# Remodeling a small binder at a mixed strand-and-loop site

The target is protein-L-isoaspartate(D-aspartate) O-methyltransferase, a repair enzyme that methylates damaged aspartate residues in aging proteins.

Target sequence: MHAIALEHLVDVIGDGSHVLDIGSGSGYLSACFAKLVGPRGKVIGVDHIEELVNTSIVNVRKQNADLLSSGRLHLFVADGRLGWPTAAPYQAIHVGAASEKLPRTLVDQLAPGGRMVIPVGAYNQQFLQIDKMPNGDIVWRNLADVKYVPLTAKSLQMNGETA

Starting binder sequence: MDYYYIPKDWEGPPDTEEEMEELLRHTEKKRGKPFSPEERKRRMERFRKDLARRRKARAEAEGKNQ

Co-folded model of the target and the binder:
Amino acid sequence: MHAIALEHLVDVIGDGSHVLDIGSGSGYLSACFAKLVGPRGKVIGVDHIEELVNTSIVNVRKQNADLLSSGRLHLFVADGRLGWPTAAPYQAIHVGAASEKLPRTLVDQLAPGGRMVIPVGAYNQQFLQIDKMPNGDIVWRNLADVKYVPLTAKSLQMNGETA
Amino acid sequence: MDYYYIPKDWEGPPDTEEEMEELLRHTEKKRGKPFSPEERKRRMERFRKDLARRRKARAEAEGKNQ
Repeated sequence: MHAIALEHLVDVIGDGSHVLDIGSGSGYLSACFAKLVGPRGKVIGVDHIEELVNTSIVNVRKQNADLLSSGRLHLFVADGRLGWPTAAPYQAIHVGAASEKLPRTLVDQLAPGGRMVIPVGAYNQQFLQIDKMPNGDIVWRNLADVKYVPLTAKSLQMNGETA
Repeated sequence: MDYYYIPKDWEGPPDTEEEMEELLRHTEKKRGKPFSPEERKRRMERFRKDLARRRKARAEAEGKNQ
């Protein structure tokens, strides 16, 4: 998943890009994005589980403390379904947990020319690439068939903290 | 890889052949040209395989809940 996500997002990430990482977990992928966006870019990582966010901050500080102190990388406890509008629009959005339907709130936060990668479906998901064209049209393609367990009280939802 | 243009109210991969046909027609309109009959057939065949796989997975999950 991480390798496929990086492979398909790297082409839309450049110096000064804004990147949203939903389901930031350990912080590993968020830190990778933060290195790609450069000093004028910004990465917002969100996870609904406070302990994971706290651990991710510790992890990033071990070898990449400058990403946090410079403000290039922010890691928050938040409902990922809402995105993070204050740093929108994003050149890249990564969603690391399954969504039953395409979350239009996140599509709306994509910049023209931006790309989102996201698993969509209830039981047997497709890992989709969603591109917003310069004229605002949205295109999709399937990157891989994947099997995520449906989240019962989880991670990218408004109430993910209650799991 | 096959690209498709997303209609305004699209919620995810099509669940029926009719929805897939609508998606193909929408994509042809946005492209400004129709797919060849061969390309349309190939895309529809791929969709049918994908749909069968998704429906099987759903049925297995619902059977486990009984």

This site poses a mixed chemical problem. The target offers greasy surface at Leu102, Leu128, Val139 and Trp140, but sets it among positive charges (Lys101, Arg104, Arg141) and negative ones (Asp137, Asp145). A binder must cover the first without leaving the second unanswered.

The starting binder, a 66-residue minibinder, lays its N-terminal loop along the target strand that holds Ile138 and Trp140, pairing backbone to backbone through its Tyr4 and Ile6. Its Trp10 and Pro13 cover Leu128 and Trp140, its Glu11 forms a salt bridge with target Lys101, and its two helices supply Lys30 and Arg53 to face target Asp137 and Asp145.

The structures and the binding effects described here are all computed, not measured, and only experiments could confirm them. Each mutant is compared with the best design so far and replaces it only if predicted to be better.

## Mutant 1: positions 54 and 61

The mutations are arginine 54 to alanine and alanine 61 to glycine, both in the binder's second helix. Together they are predicted to be neutral, and the starting design remains the best so far.

Arg54 only grazes target Asn124, and Ala54 does little more, brushing Tyr123 and Asn124. Gly61 loses the contact that Ala61 has with Tyr123. Elsewhere, the binder's Asp15 gains a side-chain hydrogen bond to the backbone of Asn124. The small change in outcome plausibly reflects how little either original side chain contributes.

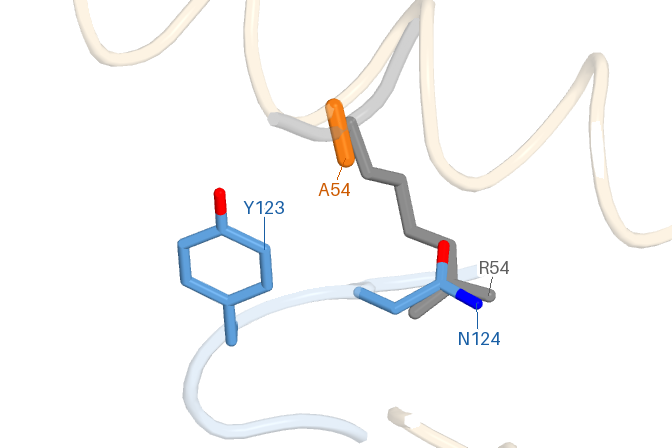
Close-up of arginine 54 to alanine near target Tyr123 and Asn124, with the old binder laid onto the new pose (old side chain gray, new one orange, target residues blue). These views use one predicted model apiece and draw its polar contacts as dashes; the discussion ignores those that don't recur across predictions.

## Mutant 2: positions 3, 7 and 53

Here tyrosine 3 becomes tryptophan, proline 7 becomes arginine and arginine 53 becomes tyrosine. The combination is predicted to be harmless but no improvement, so the starting design stays the best so far.

Tyr3 hydrogen-bonds to target Gln129 and lies against Val139 and Arg141. Trp3 gives up that hydrogen bond but spreads over Gln129, Asp131, Val139, Trp140 and Arg141. Arg7 loses the backbone hydrogen bond to Arg104, and Tyr53 trades a salt bridge with Asp145 for contact with Asn124. The broad aromatic surface of Trp3 may offset some of these losses.

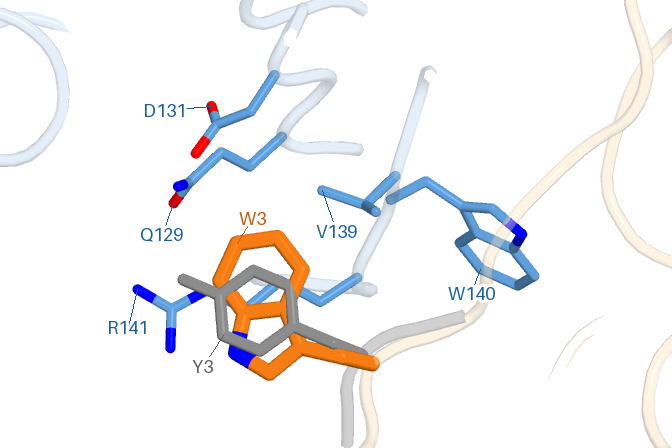
Close-up of tyrosine 3 to tryptophan, with target Gln129, Asp131, Val139, Trp140 and Arg141.

## Mutant 3: positions 3 and 23

Tyrosine 3 to phenylalanine is combined with leucine 23 to methionine. This mutant is a better predicted binder and becomes the best design so far.

Phe3 lacks the hydroxyl group of tyrosine, so the hydrogen bond to target Gln129 disappears, and only the contact with Arg141 remains. In the first helix, Met23 rests on target Trp140 just as Leu23 does. The listed contacts therefore shrink while the prediction improves; they do not explain the gain, nor show which mutation brings it.

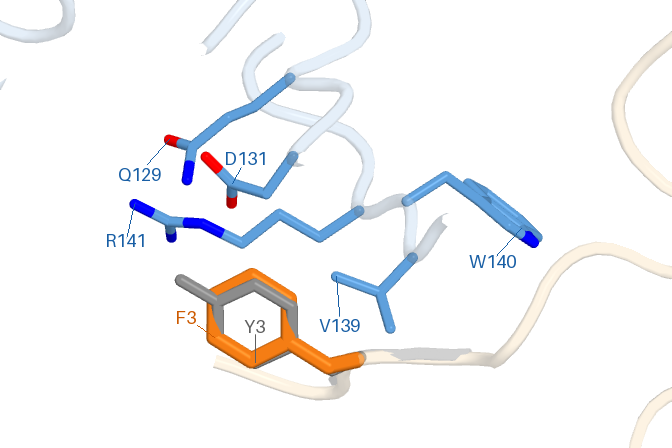
Close-up of tyrosine 3 to phenylalanine, with target Gln129, Asp131, Val139, Trp140 and Arg141.

## Mutant 4: positions 4 and 11

The mutations are tyrosine 4 to phenylalanine and glutamate 11 to histidine. The pair is computed to be unfavorable, and the best design so far is unchanged.

Phe4 keeps both the backbone pairing with target Trp140 and the contact with its side chain. The clearer change is at position 11: His11 still touches Lys101 and pairs with the backbone of Leu102, but the salt bridge from Glu11 to Lys101 is gone. A likely reason is that histidine, mostly uncharged at neutral pH, answers the lysine's positive charge poorly. The loss of tyrosine's hydroxyl at position 4 could also matter.

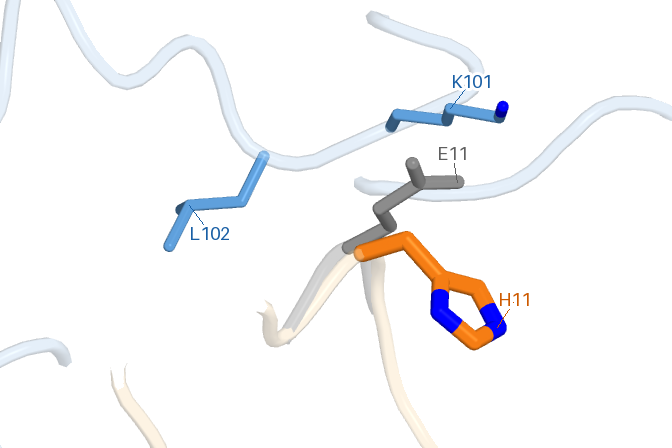
Close-up of glutamate 11 to histidine, with target Lys101 and Leu102.

## Mutant 5: positions 23 and 54

Methionine 23 changes to phenylalanine, and arginine 54 to threonine. The result is a much poorer predicted binder, and the mutant is set aside.

Phe23 still sits against target Trp140. Thr54 is shorter than arginine and uncharged; it loses contact with Gln126 and only skims Tyr123 and Asn124. Yet alanine at position 54 is neutral in the first mutant, on the earlier background, so a shortened side chain there is not a sufficient explanation. The contacts leave the size of the drop unexplained.

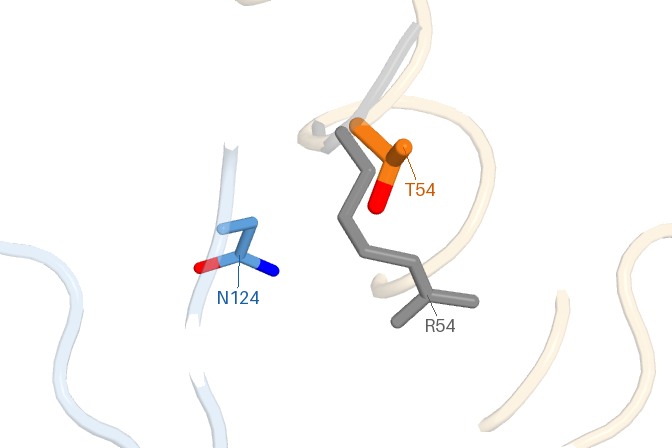
Close-up of arginine 54 to threonine near target Asn124, with the old binder laid onto the new pose.

## Mutant 6: positions 2 and 30

Aspartate 2 to tyrosine joins lysine 30 to arginine. Together they are predicted to be strongly deleterious, and the best design so far holds its place.

Arg30 preserves the positive charge and the salt bridge with target Asp137. At position 2, both the old and the new side chain make only slight contact with Trp140 and Arg141. One possible reason is electrostatic: Tyr2 removes a negative charge close to the positive Arg141.

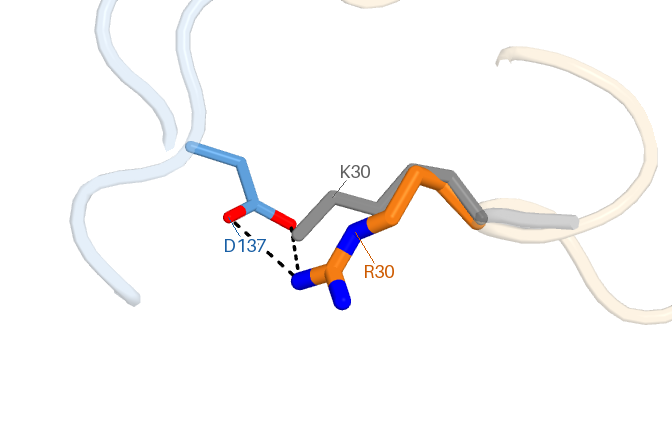
Close-up of lysine 30 to arginine, with target Asp137.

## Mutant 7: positions 7 and 30

This mutant carries proline 7 to serine and lysine 30 to leucine. It is a far poorer predicted binder and is not carried forward.

Ser7 gains a backbone hydrogen bond to target Arg104, where Pro7 makes only slight contact. Leu30, nonpolar and uncharged, gives up the salt bridge with Asp137 and touches nothing steadily. That loss is an obvious suspect, but the previous mutant keeps this salt bridge and fares just as badly, so the contact alone is an unreliable guide.

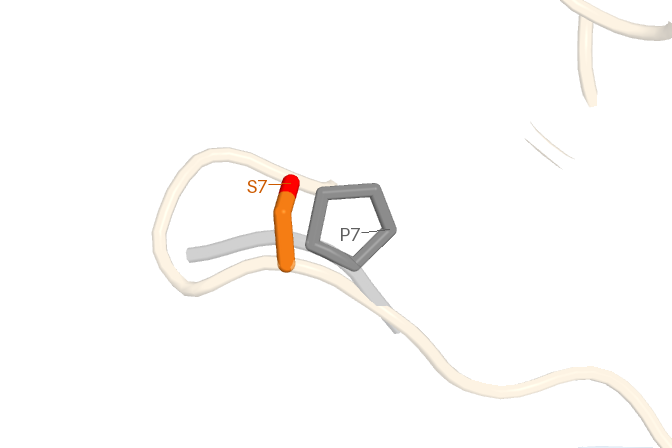
Close-up of proline 7 to serine, with no target residue close enough to be drawn.

## Mutant 8: positions 3, 4 and 11

Three loop residues change: phenylalanine 3 to methionine, tyrosine 4 to phenylalanine and glutamate 11 to lysine. The set is predicted to be harmful, and the best design so far stays as it is.

Met3 touches target Val139 as well as Arg141, and Phe4 keeps its contacts with Trp140. Lys11 remains beside Lys101 and keeps the backbone pairing with Leu102, but a salt bridge is replaced by two like charges. That repulsion is a plausible contributor, though the other two mutations may share the blame.

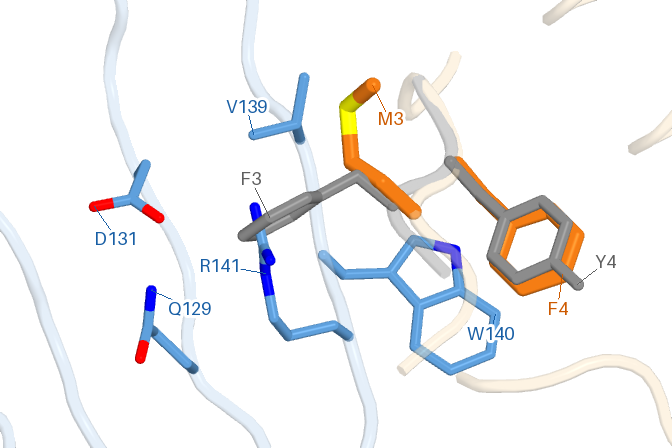
Close-up of phenylalanine 3 to methionine and tyrosine 4 to phenylalanine, with target Gln129, Asp131, Val139, Trp140 and Arg141.

## Mutant 9: positions 6 and 10

Isoleucine 6 becomes leucine, and tryptophan 10 becomes phenylalanine. The pair is computed to be favorable, making this mutant the best design so far.

Leu6 keeps its backbone pairing with target Ile138 and its contacts with Ile138 and Trp140, but leaves Ile130 and Val139. Phe10, smaller than tryptophan, loses Leu102 and Trp140 and merely brushes Arg104. Both replacements stay nonpolar, yet the contacts are fewer, so they do not account for the improvement.

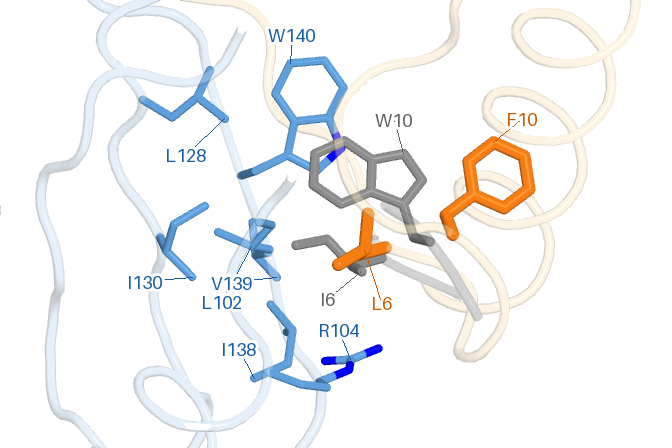
Close-up of isoleucine 6 to leucine and tryptophan 10 to phenylalanine, with target Leu102, Arg104, Leu128, Ile130, Ile138, Val139 and Trp140.

## Mutant 10: positions 3, 6 and 10

The mutations are phenylalanine 3 to glutamate, leucine 6 to isoleucine and phenylalanine 10 to glutamate. This combination is much inferior by the score, and the best design so far survives.

Glu3 gains a salt bridge with target Arg141 while still touching Val139, and Ile6 matches the contacts of Leu6. Glu10 makes a backbone hydrogen bond to Arg104. New polar contacts evidently do not rescue the mutant; a likely cost is placing two charged side chains where aromatic ones can cover nonpolar surface.

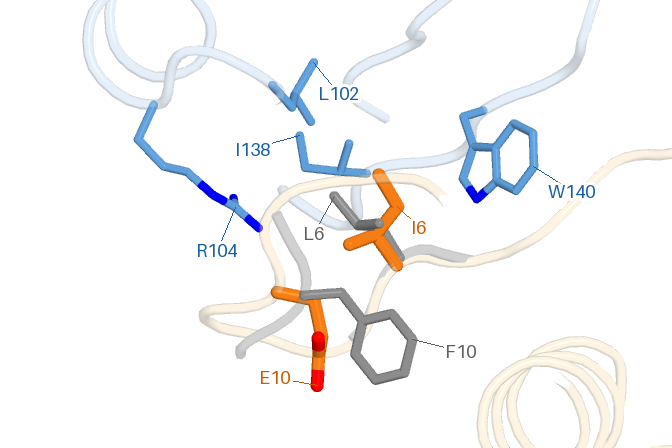
Close-up of leucine 6 to isoleucine and phenylalanine 10 to glutamate, with target Leu102, Arg104, Ile138 and Trp140.

## Mutant 11: positions 12, 58 and 61

Glycine 12 changes to methionine, arginine 58 to phenylalanine and alanine 61 to phenylalanine. The outcome is predicted to be neutral, leaving the best design so far in place.

Met12 reaches target Lys101, where Gly12 only brushes Leu102. Phe58 stays against Tyr123, as Arg58 does, while Phe61 loses its contact there. Phe10 now touches Leu102 and Trp140, but Lys30 leaves Asp137. These gains and losses may roughly cancel.

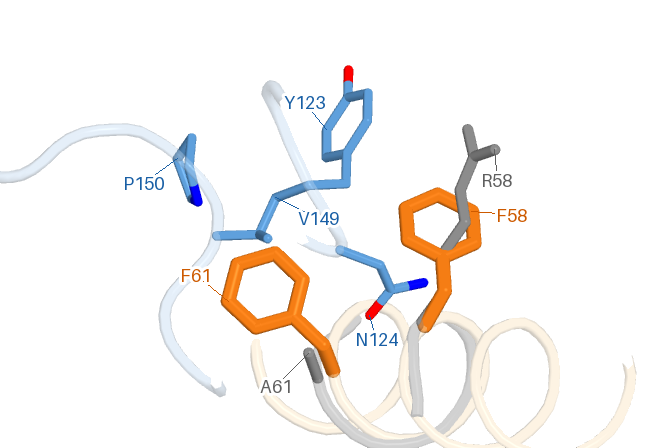
Close-up of arginine 58 and alanine 61 to phenylalanine near target Tyr123, Asn124, Val149 and Pro150, with the old binder laid onto the new pose.

## Mutant 12: positions 3, 6 and 53

This mutant combines phenylalanine 3 to isoleucine, leucine 6 to glycine and arginine 53 to leucine. It is predicted to be about as good as the best design so far, which is retained.

Ile3 keeps Arg141 but loses Val139. Gly6 has no side chain to cover Ile138 or Trp140, yet keeps the backbone pairing with Ile138, which may be why the change is tolerated. Leu53 loses the salt bridge with Asp145 and only grazes Asn124.

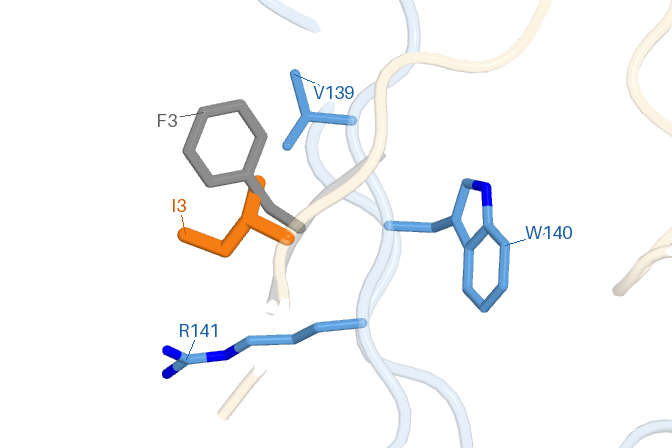
Close-up of phenylalanine 3 to isoleucine, with target Val139, Trp140 and Arg141.

## Mutant 13: positions 13 and 58

Proline 13 to leucine is paired with arginine 58 to methionine. The mutant is a poorer predicted binder, so the best design so far does not change.

Leu13 still covers target Leu128 and Trp140, but Met58 loses Tyr123. The larger disturbance is at unmutated Glu11, which loses its salt bridge with Lys101 and its backbone pairing with Leu102. Losing that charge pair is a reasonable explanation, although the contacts cannot say which mutation causes it.

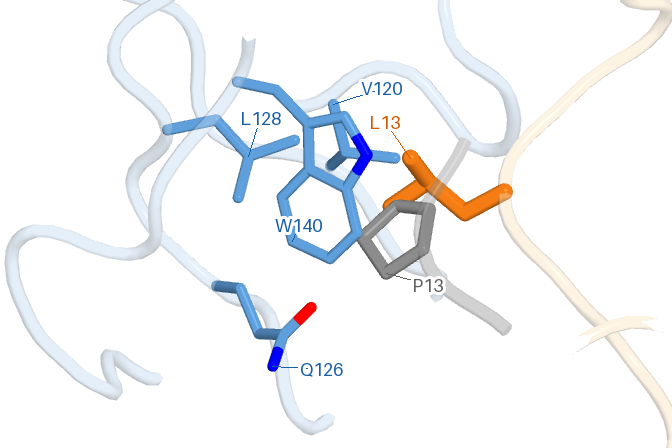
Close-up of proline 13 to leucine, with target Val120, Gln126, Leu128 and Trp140.

## Mutant 14: positions 3, 4 and 13

Phenylalanine 3 becomes methionine, tyrosine 4 becomes lysine and proline 13 becomes isoleucine. The set is predicted to be severely deleterious and is dropped.

In the best design so far, Phe3 covers target Val139 and Arg141, Tyr4 pairs with Trp140, and Pro13 lies against Leu128 and Trp140. The mutant's modelled placement is too uncertain for its contacts to be read. Lys4 does put a charge where an aromatic ring meets Trp140, a plausible cost that remains unseparated from the other two changes.

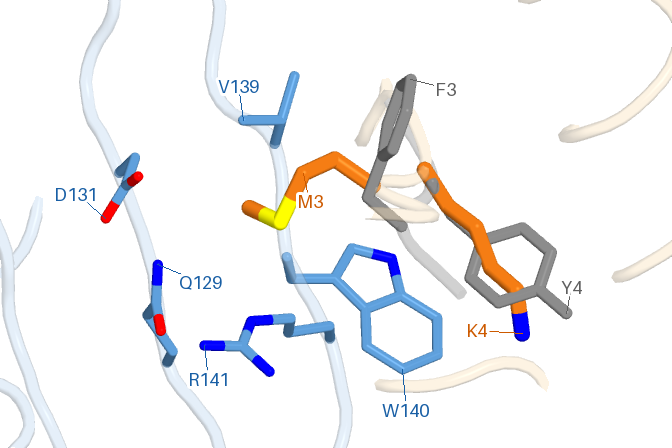
Close-up of phenylalanine 3 to methionine and tyrosine 4 to lysine, with target Gln129, Asp131, Val139, Trp140 and Arg141.

## Mutant 15: positions 3, 23 and 55

The mutations are phenylalanine 3 to tyrosine, methionine 23 to glutamate and arginine 55 to glutamate. They are predicted to be harmless overall, and the best design so far stands.

Tyr3 keeps target Val139 but leaves Arg141. Glu23 still touches Trp140, and position 55 has no steady contact before or after. Leu6 and Phe10 gain Leu102, while Lys30 loses Asp137. The even result fits this mixture of gains and losses.

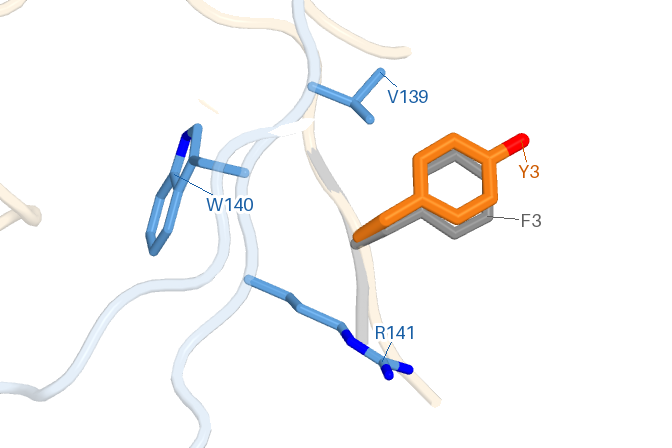
Close-up of phenylalanine 3 to tyrosine, with target Val139, Trp140 and Arg141.

## Mutant 16: positions 5 and 14

Tyrosine 5 changes to isoleucine, and proline 14 to methionine. Their combination is computed to be highly unfavorable, and the best design so far is kept.

Ile5 stays near target Asp137 but loses Val139, while Met14 keeps Trp140. Nearby, Glu11 loses its salt bridge with Lys101, and Pro13 leaves Leu128. Isoleucine lacks tyrosine's broad ring, which may weaken cover over the strand, but the contribution of Met14 is not isolated.

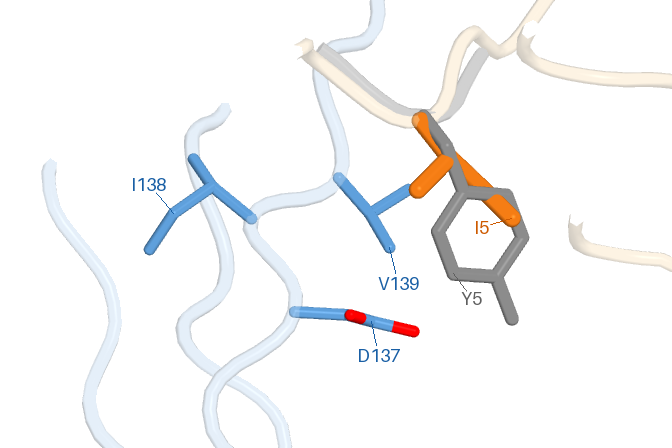
Close-up of tyrosine 5 to isoleucine, with target Asp137, Ile138 and Val139.

## Mutant 17: positions 2 and 54

Aspartate 2 to alanine accompanies arginine 54 to phenylalanine. The pair is predicted to be very harmful, and the best design so far remains.

Ala2 grazes target Trp140 and Arg141, much as Asp2 does, but without the negative charge that could favor Arg141. Phe54 touches Asn124 and Asp145, so contact there increases. Leu6 and Phe10 also gain Leu102. Added contact clearly does not ensure a better prediction; the lost charge at position 2 is one possible cause.

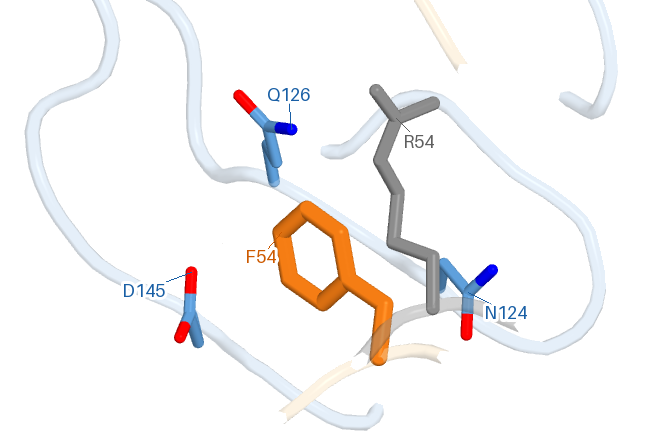
Close-up of arginine 54 to phenylalanine, with target Asn124, Gln126 and Asp145.

## Mutant 18: positions 3, 26 and 30

Phenylalanine 3 becomes tyrosine, histidine 26 becomes tyrosine and lysine 30 becomes histidine. Together they are predicted to be beneficial, and this mutant becomes the best design so far.

Tyr3 hydrogen-bonds to target Gln129 and keeps Val139 and Arg141. Tyr26, like His26, has no steady target contact. His30 gives up the salt bridge with Asp137, while Leu6 gains Leu102 and Phe10 gains both Leu102 and Leu128. The polar hydroxyl of Tyr3 offers one plausible benefit, but the three mutations are not separated.

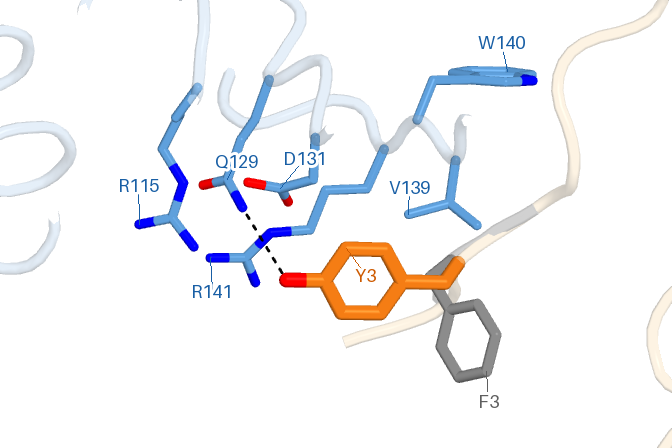
Close-up of phenylalanine 3 to tyrosine, with target Arg115, Gln129, Asp131, Val139, Trp140 and Arg141.

## The overall best design

Mutant 18 is the overall best and is predicted to be a far better binder than the starting design. It differs from the start by leucine 6, phenylalanine 10, methionine 23, tyrosine 26 and histidine 30; position 3 is tyrosine again.

Final binder sequence: MDYYYLPKDFEGPPDTEEEMEEMLRYTEKHRGKPFSPEERKRRMERFRKDLARRRKARAEAEGKNQ

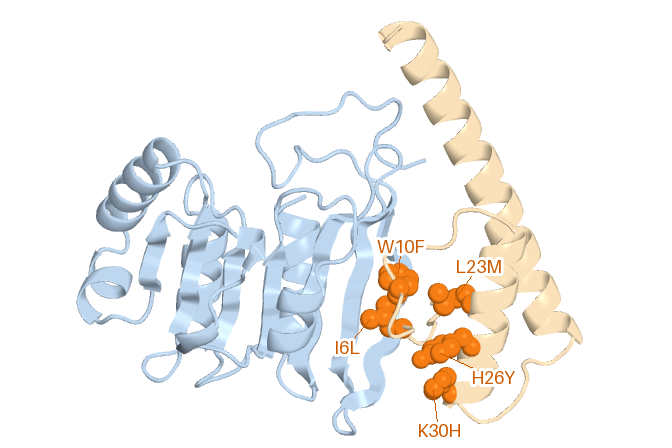
The whole final complex, with the target pale blue, the binder pale orange and the side chains that differ from the start shown as orange spheres.

## What this target wants from a binder

The predictions favor an N-terminal loop that pairs with the target strand through positions 4 and 6. Tyrosine is the safest choice at position 4: phenylalanine and lysine appear there only in poorer mutants, always with other changes. Position 6 suits leucine, though glycine is tolerated in one combination. Position 3 accepts tyrosine, phenylalanine or tryptophan beside Val139 and Arg141; methionine and glutamate occur only in losing sets.

Around Leu102, Leu128 and Trp140, the predictions favor a nonpolar aromatic residue at position 10 and proline at position 13. Position 11 calls for a negative charge facing Lys101; both replacements lose the salt bridge and accompany poorer predictions. Tyrosine 5 and aspartate 2 also look worth keeping, with less certainty because neither is tested alone.

The helices are harder to read. Arginine 53 can lose its salt bridge with Asp145 in neutral combinations, and position 30 does not follow a simple charge rule. Position 54 tolerates alanine once, but threonine and phenylalanine appear in much poorer mutants. What to avoid, on these predictions, is putting charge in place of the loop's aromatic cover, removing the acid opposite Lys101, or judging a mutation by its number of contacts alone.